A binder at this site on a bacterial DUF1722 domain-containing protein faces a mixed surface. Hydrophobic side chains lie among lysines, glutamates and asparagines, on helices and a connecting loop, and covering the nonpolar parts risks stripping water from the polar ones. The binder here is a nanobody of 112 residues. All structures and binding effects that follow are computed, and none is measured.

Target sequence: MNDNKKISQKLWAQNKYLVLSKSQKIYKDIRALLKKEDIAPDEVQLLIDQAIKLEENPKEVINSLQHIWGYFKNCAEKNAKEKFLNMIELYKYGKINKKEILIYLLTLLKKYPNKYLEDSNIFKEEEN

Starting nanobody: EVQLVESGGGLVQAGGSLRLSCVASGIIVRLSILAWYRQPPGNERDWVATITQISIKYADSVKGRFTVSRDNAKNTLYLQMNSLEPEDTATYYCWDAFNNIWGQGTLVTVSS

Structure prediction before any mutation:
């Protein structure tokens, strides 16, 4: 893997859940771009920036959060799934914000560490 | 064991005020996602407000008239209801989203 591809793959790993939370289409476009041999990190970053600028879409957010939940489903306590699903339902109907669910997932991440998720930028904006 | 106990309901004339309390045990109110719901007679349960560690949201029908707050030392959630209307007549419930636990409810009757 050349340096540009390594940098692009790392950039993607840090941003894929953030991008997925905004646009499944841009998510797929970046995955297709990363299959090319001569990718440039700037091309990946441009698409990430386009996704970040999109308005929040609850359907895309829920899909991304469910993928993150997948990291915990085998290790978390029995009631953790019920908590997650109740929060998803509240968010779906505008009764809580996305940030509350991300904070809950961060509490799970502290209890069940995972380096891939710890480096994910979807959590970084919620830490502020 | 999680328990939520509402109190403070009663009969009040239109334009009046009431404060409802929800005393919690088995959870820490400050760290929880809690909500107020109400059920008018003969109707389904309606969302009133949600409070989290970082935000409070209200249904449009109560904005500006109702305020949610908490007292962390007493582990208690409050609903301050001002400018009450007969349409606010309902049984009021607190709900813990994490454990899906409801209180038993407290009746508020607003007379014209």
């Amino acid at each position: 893997m050349n340096d540009n591809k390594k940098i692009s793959q790392k950039l993607w790993a840090q941003n894929k859940y953030l991008v997925l939370s905004k646009s499944q289409k841009i998510y797929k476009d970046i995955r297709a771009l990363l299959k090319k041999e001569d990718i440039a990190p700037d091309e990946v970053q441009l698409l990430i920036d386009q996704a970040i600028k999109l308005e929040e879409n609850p359907k895309e957010v829920i899909n991304s959060l469910q993928h993150i939940w997948g990291y915990f489903k085998n290790c978390a306590e029995k009631n953790a799934k019920e908590k997650f699903l109740n929060m998803i339902e509240l968010y779906k109907y505008g009764k809580i914000n996305k940030k509350e669910i991300l904070i809950y997932l961060l509490t799970l991440l502290k209890k069940y560490p995972n380096k891939y998720l710890e480096d994910s930028n979807i959590f970084k904006e919620e830490e502020n | 064991e999680v328990q939520l106990v509402e109190s403070g309901g009663g009969l009040v004339q239109a334009g009046g005020s009431l404060r409802l309390s929800c005393v919690a045990s088995g959870i820490i109110v400050r760290l929880s996602i809690l909500a107020w719901y109400r059920q008018p007679p003969g109707n389904e349960r309606d969302w009133v407000a949600t409070i989290t560690q970082i935000s409070i949201k209200y249904a449009d029908s109560v904005k500006g008239r109702f305020t949610v707050s908490r007292d962390n030392a007493k582990n208690t959630l409050y609903l301050q209801m001002n400018s009450l209307e007969p349409e606010d007549t309902a049984t009021y419930y607190c709900w813990d989203a994490f454990n899906n636990i409801w209180g038993q409810g407290t009746l508020v009757t607003v007379s014209s």

Numbering runs sequentially along each chain, with no antibody scheme. In the starting model, the binder's CDR2 lies against the target's Gly94 to Asn97 loop and the helix carrying Lys99, Glu100 and Ile103. CDR3 meets the target's Lys83, Asn86, Met87 and Leu90. Ile33 of CDR1 also rests on target Met87, and framework Trp47 on target Lys95. Each round makes one or more swaps in the best binder so far, the working design, and is judged against it.

With p.Thr52Ile, the binder is expected to bind far less tightly. Thr52 in CDR2 lies against the target's Glu100 and hydrogen-bonds to it, whereas the isoleucine variant has no reliable placement on the target. Isoleucine removes the hydroxyl and adds bulk beside a carboxylate, and either change could be responsible.

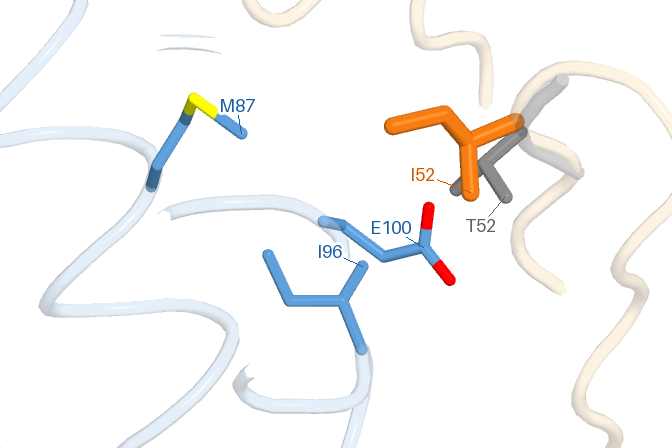
The p.Thr52Ile swap near target Met87, Ile96 and Glu100, with the old side chain in gray, the new one in orange and target residues in blue. Here and below, any dashes link polar atoms that lie close in one sampled model; only those that persist from model to model count as bonds in the text.

Here p.Phe98Ile + p.Asn99Tyr lowers predicted binding. In CDR3, Phe98 covers the target's Lys83 and Met87, while Asn99 has no lasting contact. The variant's position is uncertain, so the contacts cannot say whether losing one ring or adding the other does the harm.

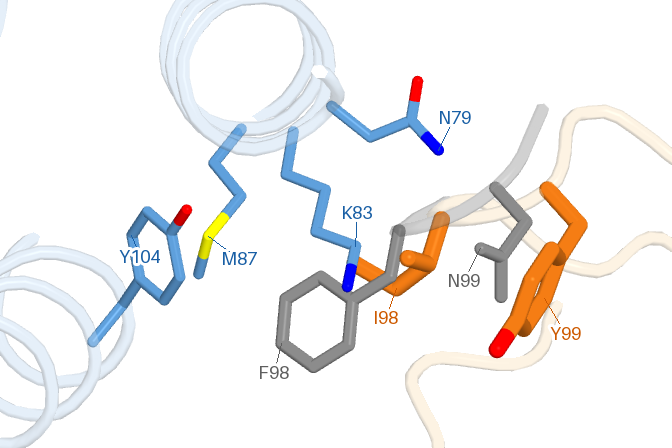
The p.Phe98Ile + p.Asn99Tyr swaps near target Asn79, Lys83, Met87 and Tyr104.

On its own, p.Asn99Trp seems to diminish affinity in the model. The indole only grazes target Asn79, while binder Phe98 loses target Met87 and binder Ile54 loses target Ile103. A large ring at this edge apparently disturbs existing packing and offers little in return.

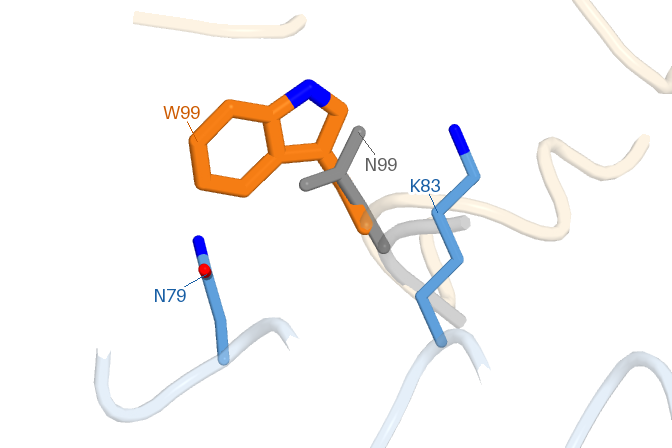
The p.Asn99Trp swap near target Asn79 and Lys83.

In the p.Ser55Tyr + p.Ala97Ile variant, predicted recognition of the target is poorer than in the working design. Ser55 in CDR2 hydrogen-bonds to target Glu100; tyrosine instead lies against Glu100 and Asn97 and bonds to the Asn97 backbone. In CDR3, isoleucine reaches target Leu90 but lacks the bond from the Ala97 backbone to target Asn86. Binder Ile33 shifts from target Met87 to Glu100, Thr50 leaves target Ile96, and Thr52 loses its bond to Glu100. Depriving that carboxylate of its partners is a plausible cost, though neither swap is isolated.

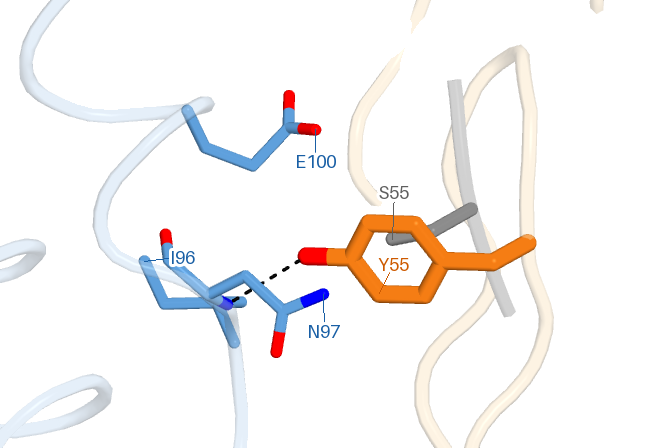
The p.Ser55Tyr swap near target Ile96, Asn97 and Glu100.

For p.Ile54Phe + p.Lys57Asn, the predicted outcome is a loss of affinity. Phenylalanine keeps Ile54's contacts with target Glu100 and Ile103 but misses Lys99. Binder Lys57 stretches along the target loop, touching Lys95 and Ile96 and hydrogen-bonding to Asn97 and the Gly94 backbone. The shorter asparagine reaches only Lys95, touching it and bonding to its backbone. Reduced coverage of the loop may explain the loss.

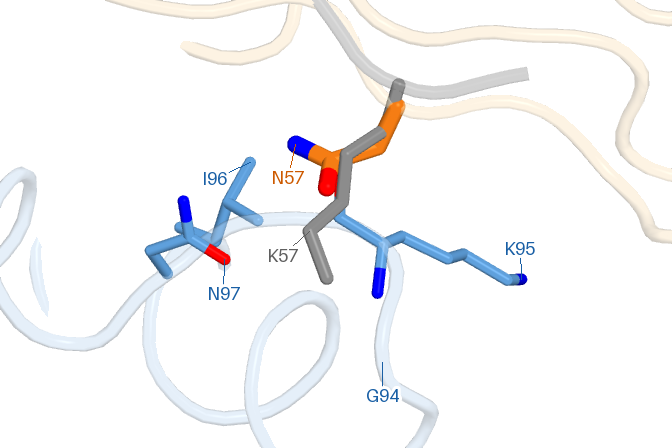
The p.Lys57Asn swap beside target Gly94, Lys95, Ile96 and Asn97.

With p.Thr50Ala, the binder is expected to bind much less tightly. Thr50 in CDR2 hydrogen-bonds to the backbone of target Lys95 and nestles against Ile96. Alanine cannot make that side-chain bond, and the variant finds no well-defined pose. The threonine probably helps fix the binder's register on the loop.

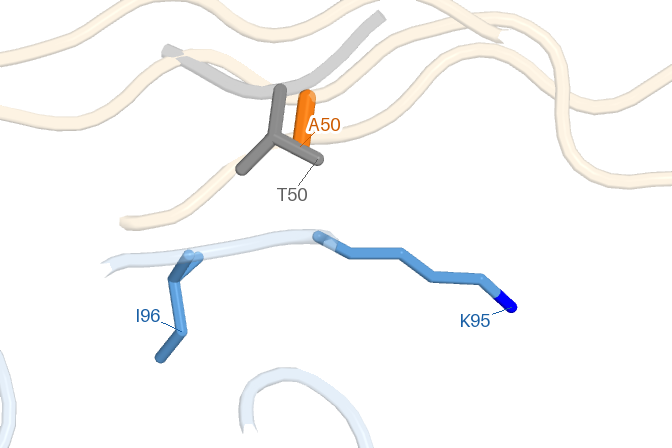
The p.Thr50Ala swap beside target Lys95 and Ile96.

Here p.Phe98Arg + p.Asn100Ala sharply lowers computed binding. Binder Asn100 only brushes target Asn86, whereas Phe98 sits on target Lys83 and Met87. The variant cannot be placed with confidence. Repulsion between arginine and Lys83 is a reasonable suspicion, but the alanine may contribute.

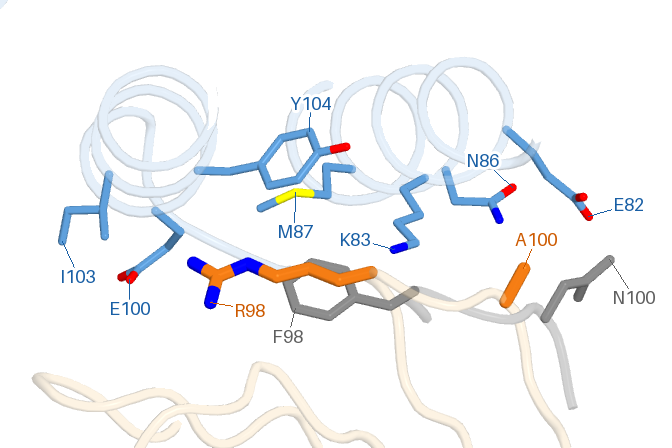
The p.Phe98Arg + p.Asn100Ala swaps near target Glu82, Lys83, Asn86 and Met87.

The p.Ile54Ala swap seems to diminish predicted affinity. Ile54 spans the target's Lys99, Glu100 and Ile103, and with alanine the pose becomes uncertain. A methyl group is presumably too small to cover that stretch of helix. The starting sequence is still the working design.

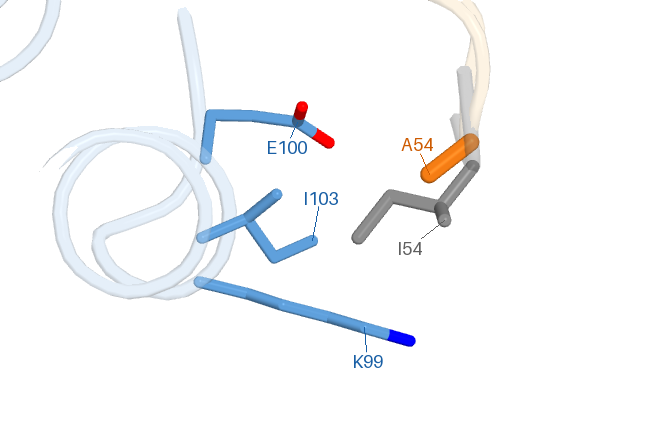
The p.Ile54Ala swap facing target Lys99, Glu100 and Ile103.

In the p.Leu31Asp variant, predicted recognition is improved over the working design. Neither residue at this CDR1 position makes a persistent contact, and the only change at the interface is that binder Lys57 loses its bond to the target's Gly94 backbone. The contacts do not explain the gain. Added negative charge might suit a site rich in lysine, but that is conjecture. Asp31 is carried forward.

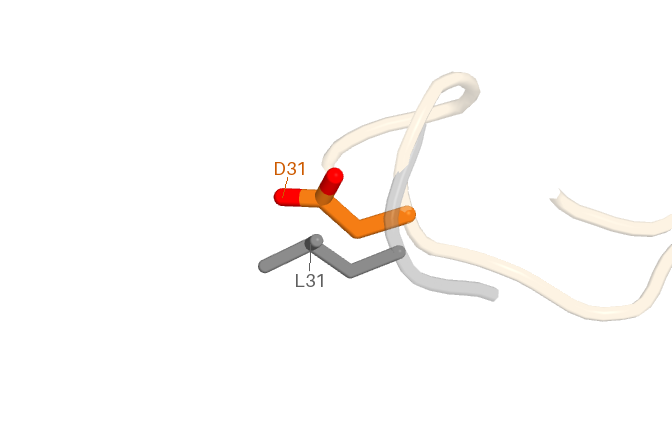
The p.Leu31Asp swap, with no target residue close enough to be drawn.

For p.Thr52Gly + p.Phe98Asp, the prediction is a gain of affinity. Asp98 gives up target Met87 but stays against Lys83 and forms a salt bridge with it. Gly52 hardly touches target Glu100 and lacks the threonine's hydrogen bond, yet the backbone of binder Gln53, Ile54 and Ser55 now bonds to that glutamate. Ile54 no longer packs against Glu100, and binder Lys57 loses its bond to target Asn97.

Removing the side chain at 52 probably lets CDR2 close around the carboxylate, where a run of backbone amides makes a good anion-binding site. Both swaps have attractive chemistry, and their shares cannot be separated. Both enter the working design.

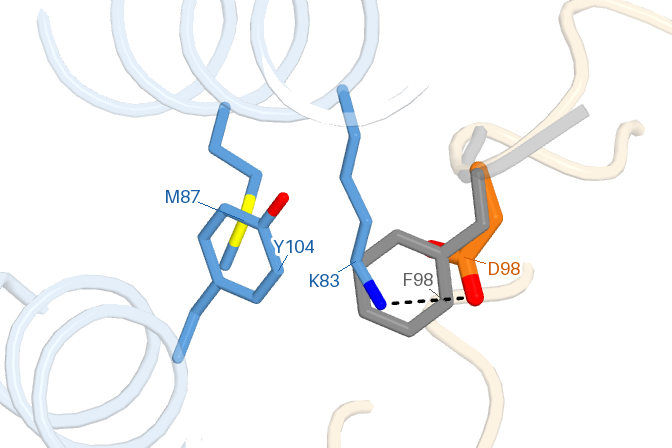
The p.Phe98Asp swap near target Lys83, Met87 and Tyr104.

With p.Ile54Arg + p.Ser55Thr, the binder is expected to bind less tightly. Arginine retains the contacts with target Lys99 and Ile103 and the backbone bond to Glu100, adding one to Asn97. Threonine keeps the serine's bonds to Glu100, bonds to target Asn97 as well, and packs against Ile96 and Glu100. Binder Gln53 gains target Ile103, while Thr50 loses Ile96. The richer network does not account for a loss; perhaps a positive charge beside target Lys99 outweighs it. The pair is dropped.

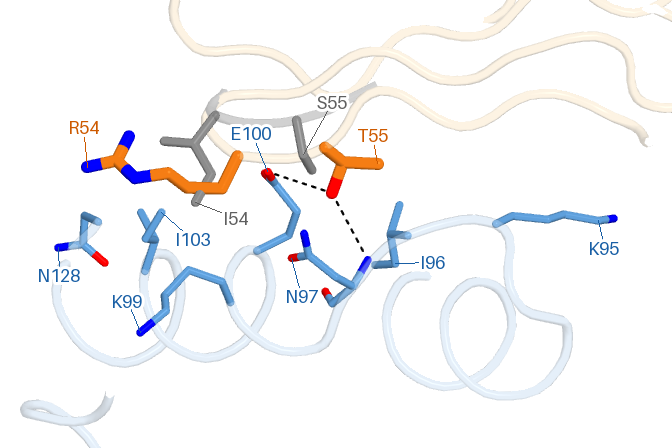
The p.Ile54Arg + p.Ser55Thr swaps near target Ile96, Asn97, Lys99, Glu100 and Ile103.

Here p.Ile33Arg + p.Gly52Asn lowers predicted binding severely. In the working design, binder Ile33 lies against target Met87 and Glu100, with Gly52 just skirting the glutamate. No dependable pose emerges for the variant. Arginine brings charge to a partly hydrophobic contact and asparagine fills the space glycine leaves, so either could be disruptive.

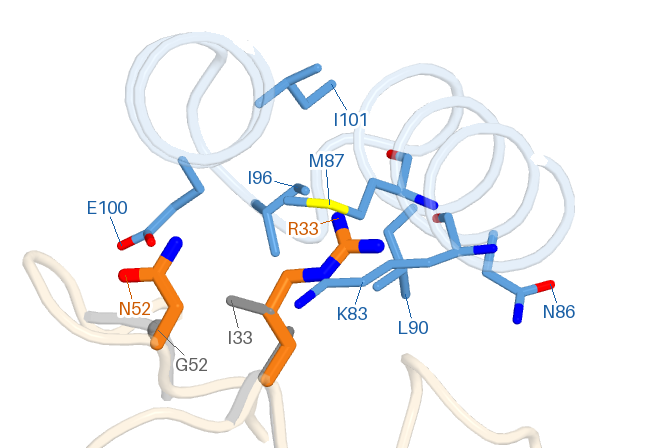
The p.Ile33Arg + p.Gly52Asn variant laid onto the working design's pose, near target Met87, Leu90, Ile96 and Glu100.

The pair p.Gly52Arg + p.Ser55Phe seems to diminish modelled affinity greatly. Phenylalanine removes the hydroxyl that Ser55 offers target Glu100, and arginine puts a long side chain where there was none. The binder has no settled placement, which would fit crowding around the glutamate.

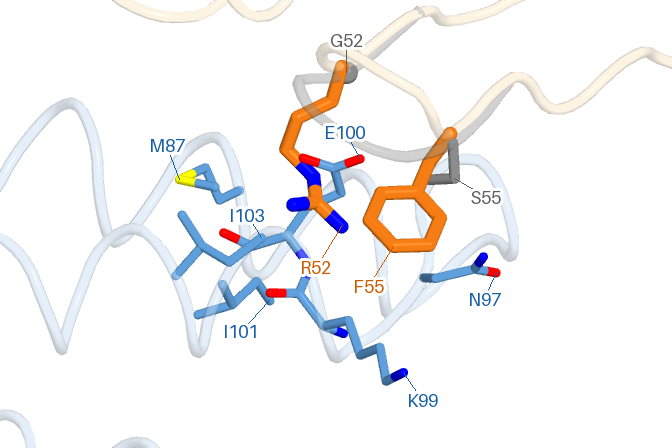
The p.Gly52Arg + p.Ser55Phe variant laid onto the working design's pose, near target Met87, Asn97, Lys99 and Glu100.

In the variant with p.Gly52Arg alone, predicted recognition is far poorer than in the working design. The pose is again unresolved, so arginine suffices for a large loss without the phenylalanine, even though its charge complements target Glu100. With isoleucine and asparagine also appearing in much weaker predicted binders, the simplest inference is that position 52 has little room. Threonine fits, but larger residues apparently do not. Gly52 stays.

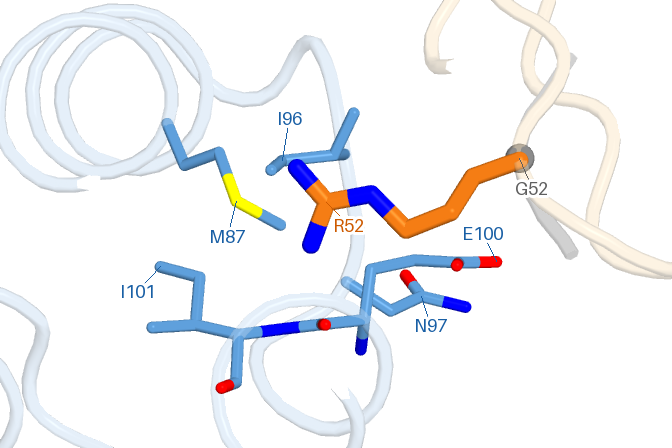
The p.Gly52Arg variant laid onto the working design's pose, near target Met87, Ile96, Asn97 and Glu100.

For p.Ile54Phe, the predicted outcome is essentially no change in affinity. The ring covers target Lys99 and Ile103 as isoleucine does, also touches Glu100, and preserves the backbone bond to it. Binder Trp95 gains target Asn86, while Ser55 loses its side-chain bond to Glu100. Either large hydrophobic residue seems to serve. This casts suspicion on p.Lys57Asn in the earlier pair, although the background has since changed. The working design keeps Ile54.

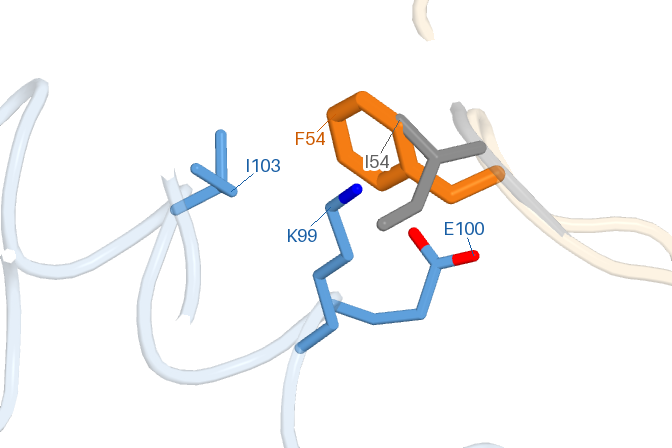
The p.Ile54Phe swap facing target Lys99, Glu100 and Ile103.

With p.Gln53Ile + p.Ala97Leu, the binder is expected to bind more tightly. Position 53 bonds to target Glu100 through its backbone both before and after. Leu97 trades the alanine's backbone bond to target Asn86 for packing across Lys83, Asn86, Met87 and Leu90. Binder Ile33 picks up target Ile96 as Thr50 loses it. Leucine's broad coverage of the helix is the likelier source of the gain, though it is not tested alone. Isoleucine at 97 reached only Leu90, in a different background and with a different partner swap, so shape may matter along with hydrophobicity. Both swaps are kept.

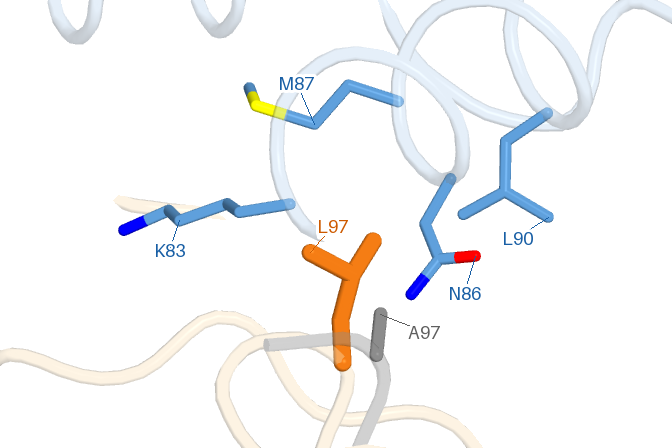
The p.Ala97Leu swap against target Lys83, Asn86, Met87 and Leu90.

The best design overall is therefore p.Leu31Asp + p.Thr52Gly + p.Gln53Ile + p.Ala97Leu + p.Phe98Asp. It is predicted to bind far better than the starting nanobody, and its interface is modelled with confidence.

Final nanobody: EVQLVESGGGLVQAGGSLRLSCVASGIIVRDSILAWYRQPPGNERDWVATIGIISIKYADSVKGRFTVSRDNAKNTLYLQMNSLEPEDTATYYCWDLDNNIWGQGTLVTVSS

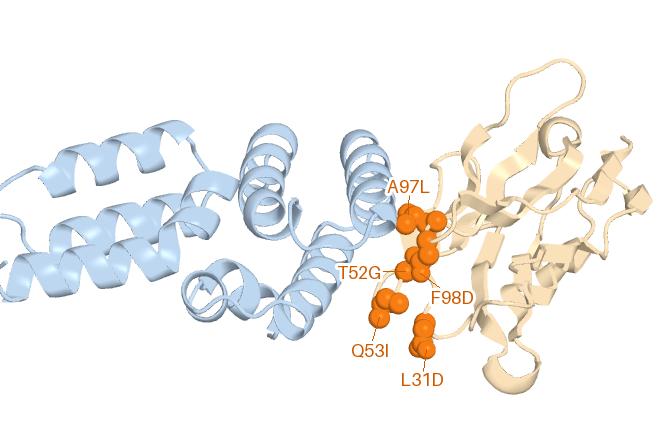
The whole final complex, with the target in pale blue, the binder in pale orange and side chains that differ from the start as orange spheres.

The predictions favor a binder that cradles target Glu100 with the backbone of positions 53 to 55 and the Ser55 hydroxyl, with glycine at 52 leaving room. Position 54 wants a substantial hydrophobic side chain, isoleucine or phenylalanine, over target Lys99 and Ile103. Along the target loop, the favored arrangement has binder Thr50 bonding to the Lys95 backbone, Trp47 resting on Lys95, and the long Lys57 spanning Lys95 and Ile96. The target's Met87 and Leu90 patch takes nonpolar cover from binder Ile33, Trp95 and Leu97, with Asp98 pairing with target Lys83 at its edge. Asp31 is favored too, for reasons the contacts leave open.

The predictions argue against bulk at binder position 52, trimming 50 or 54 to alanine, and tryptophan at 99. On the weaker evidence of paired swaps, they also discourage arginine at 33, 54 or 98, an aromatic ring at 55 and a shorter side chain at 57.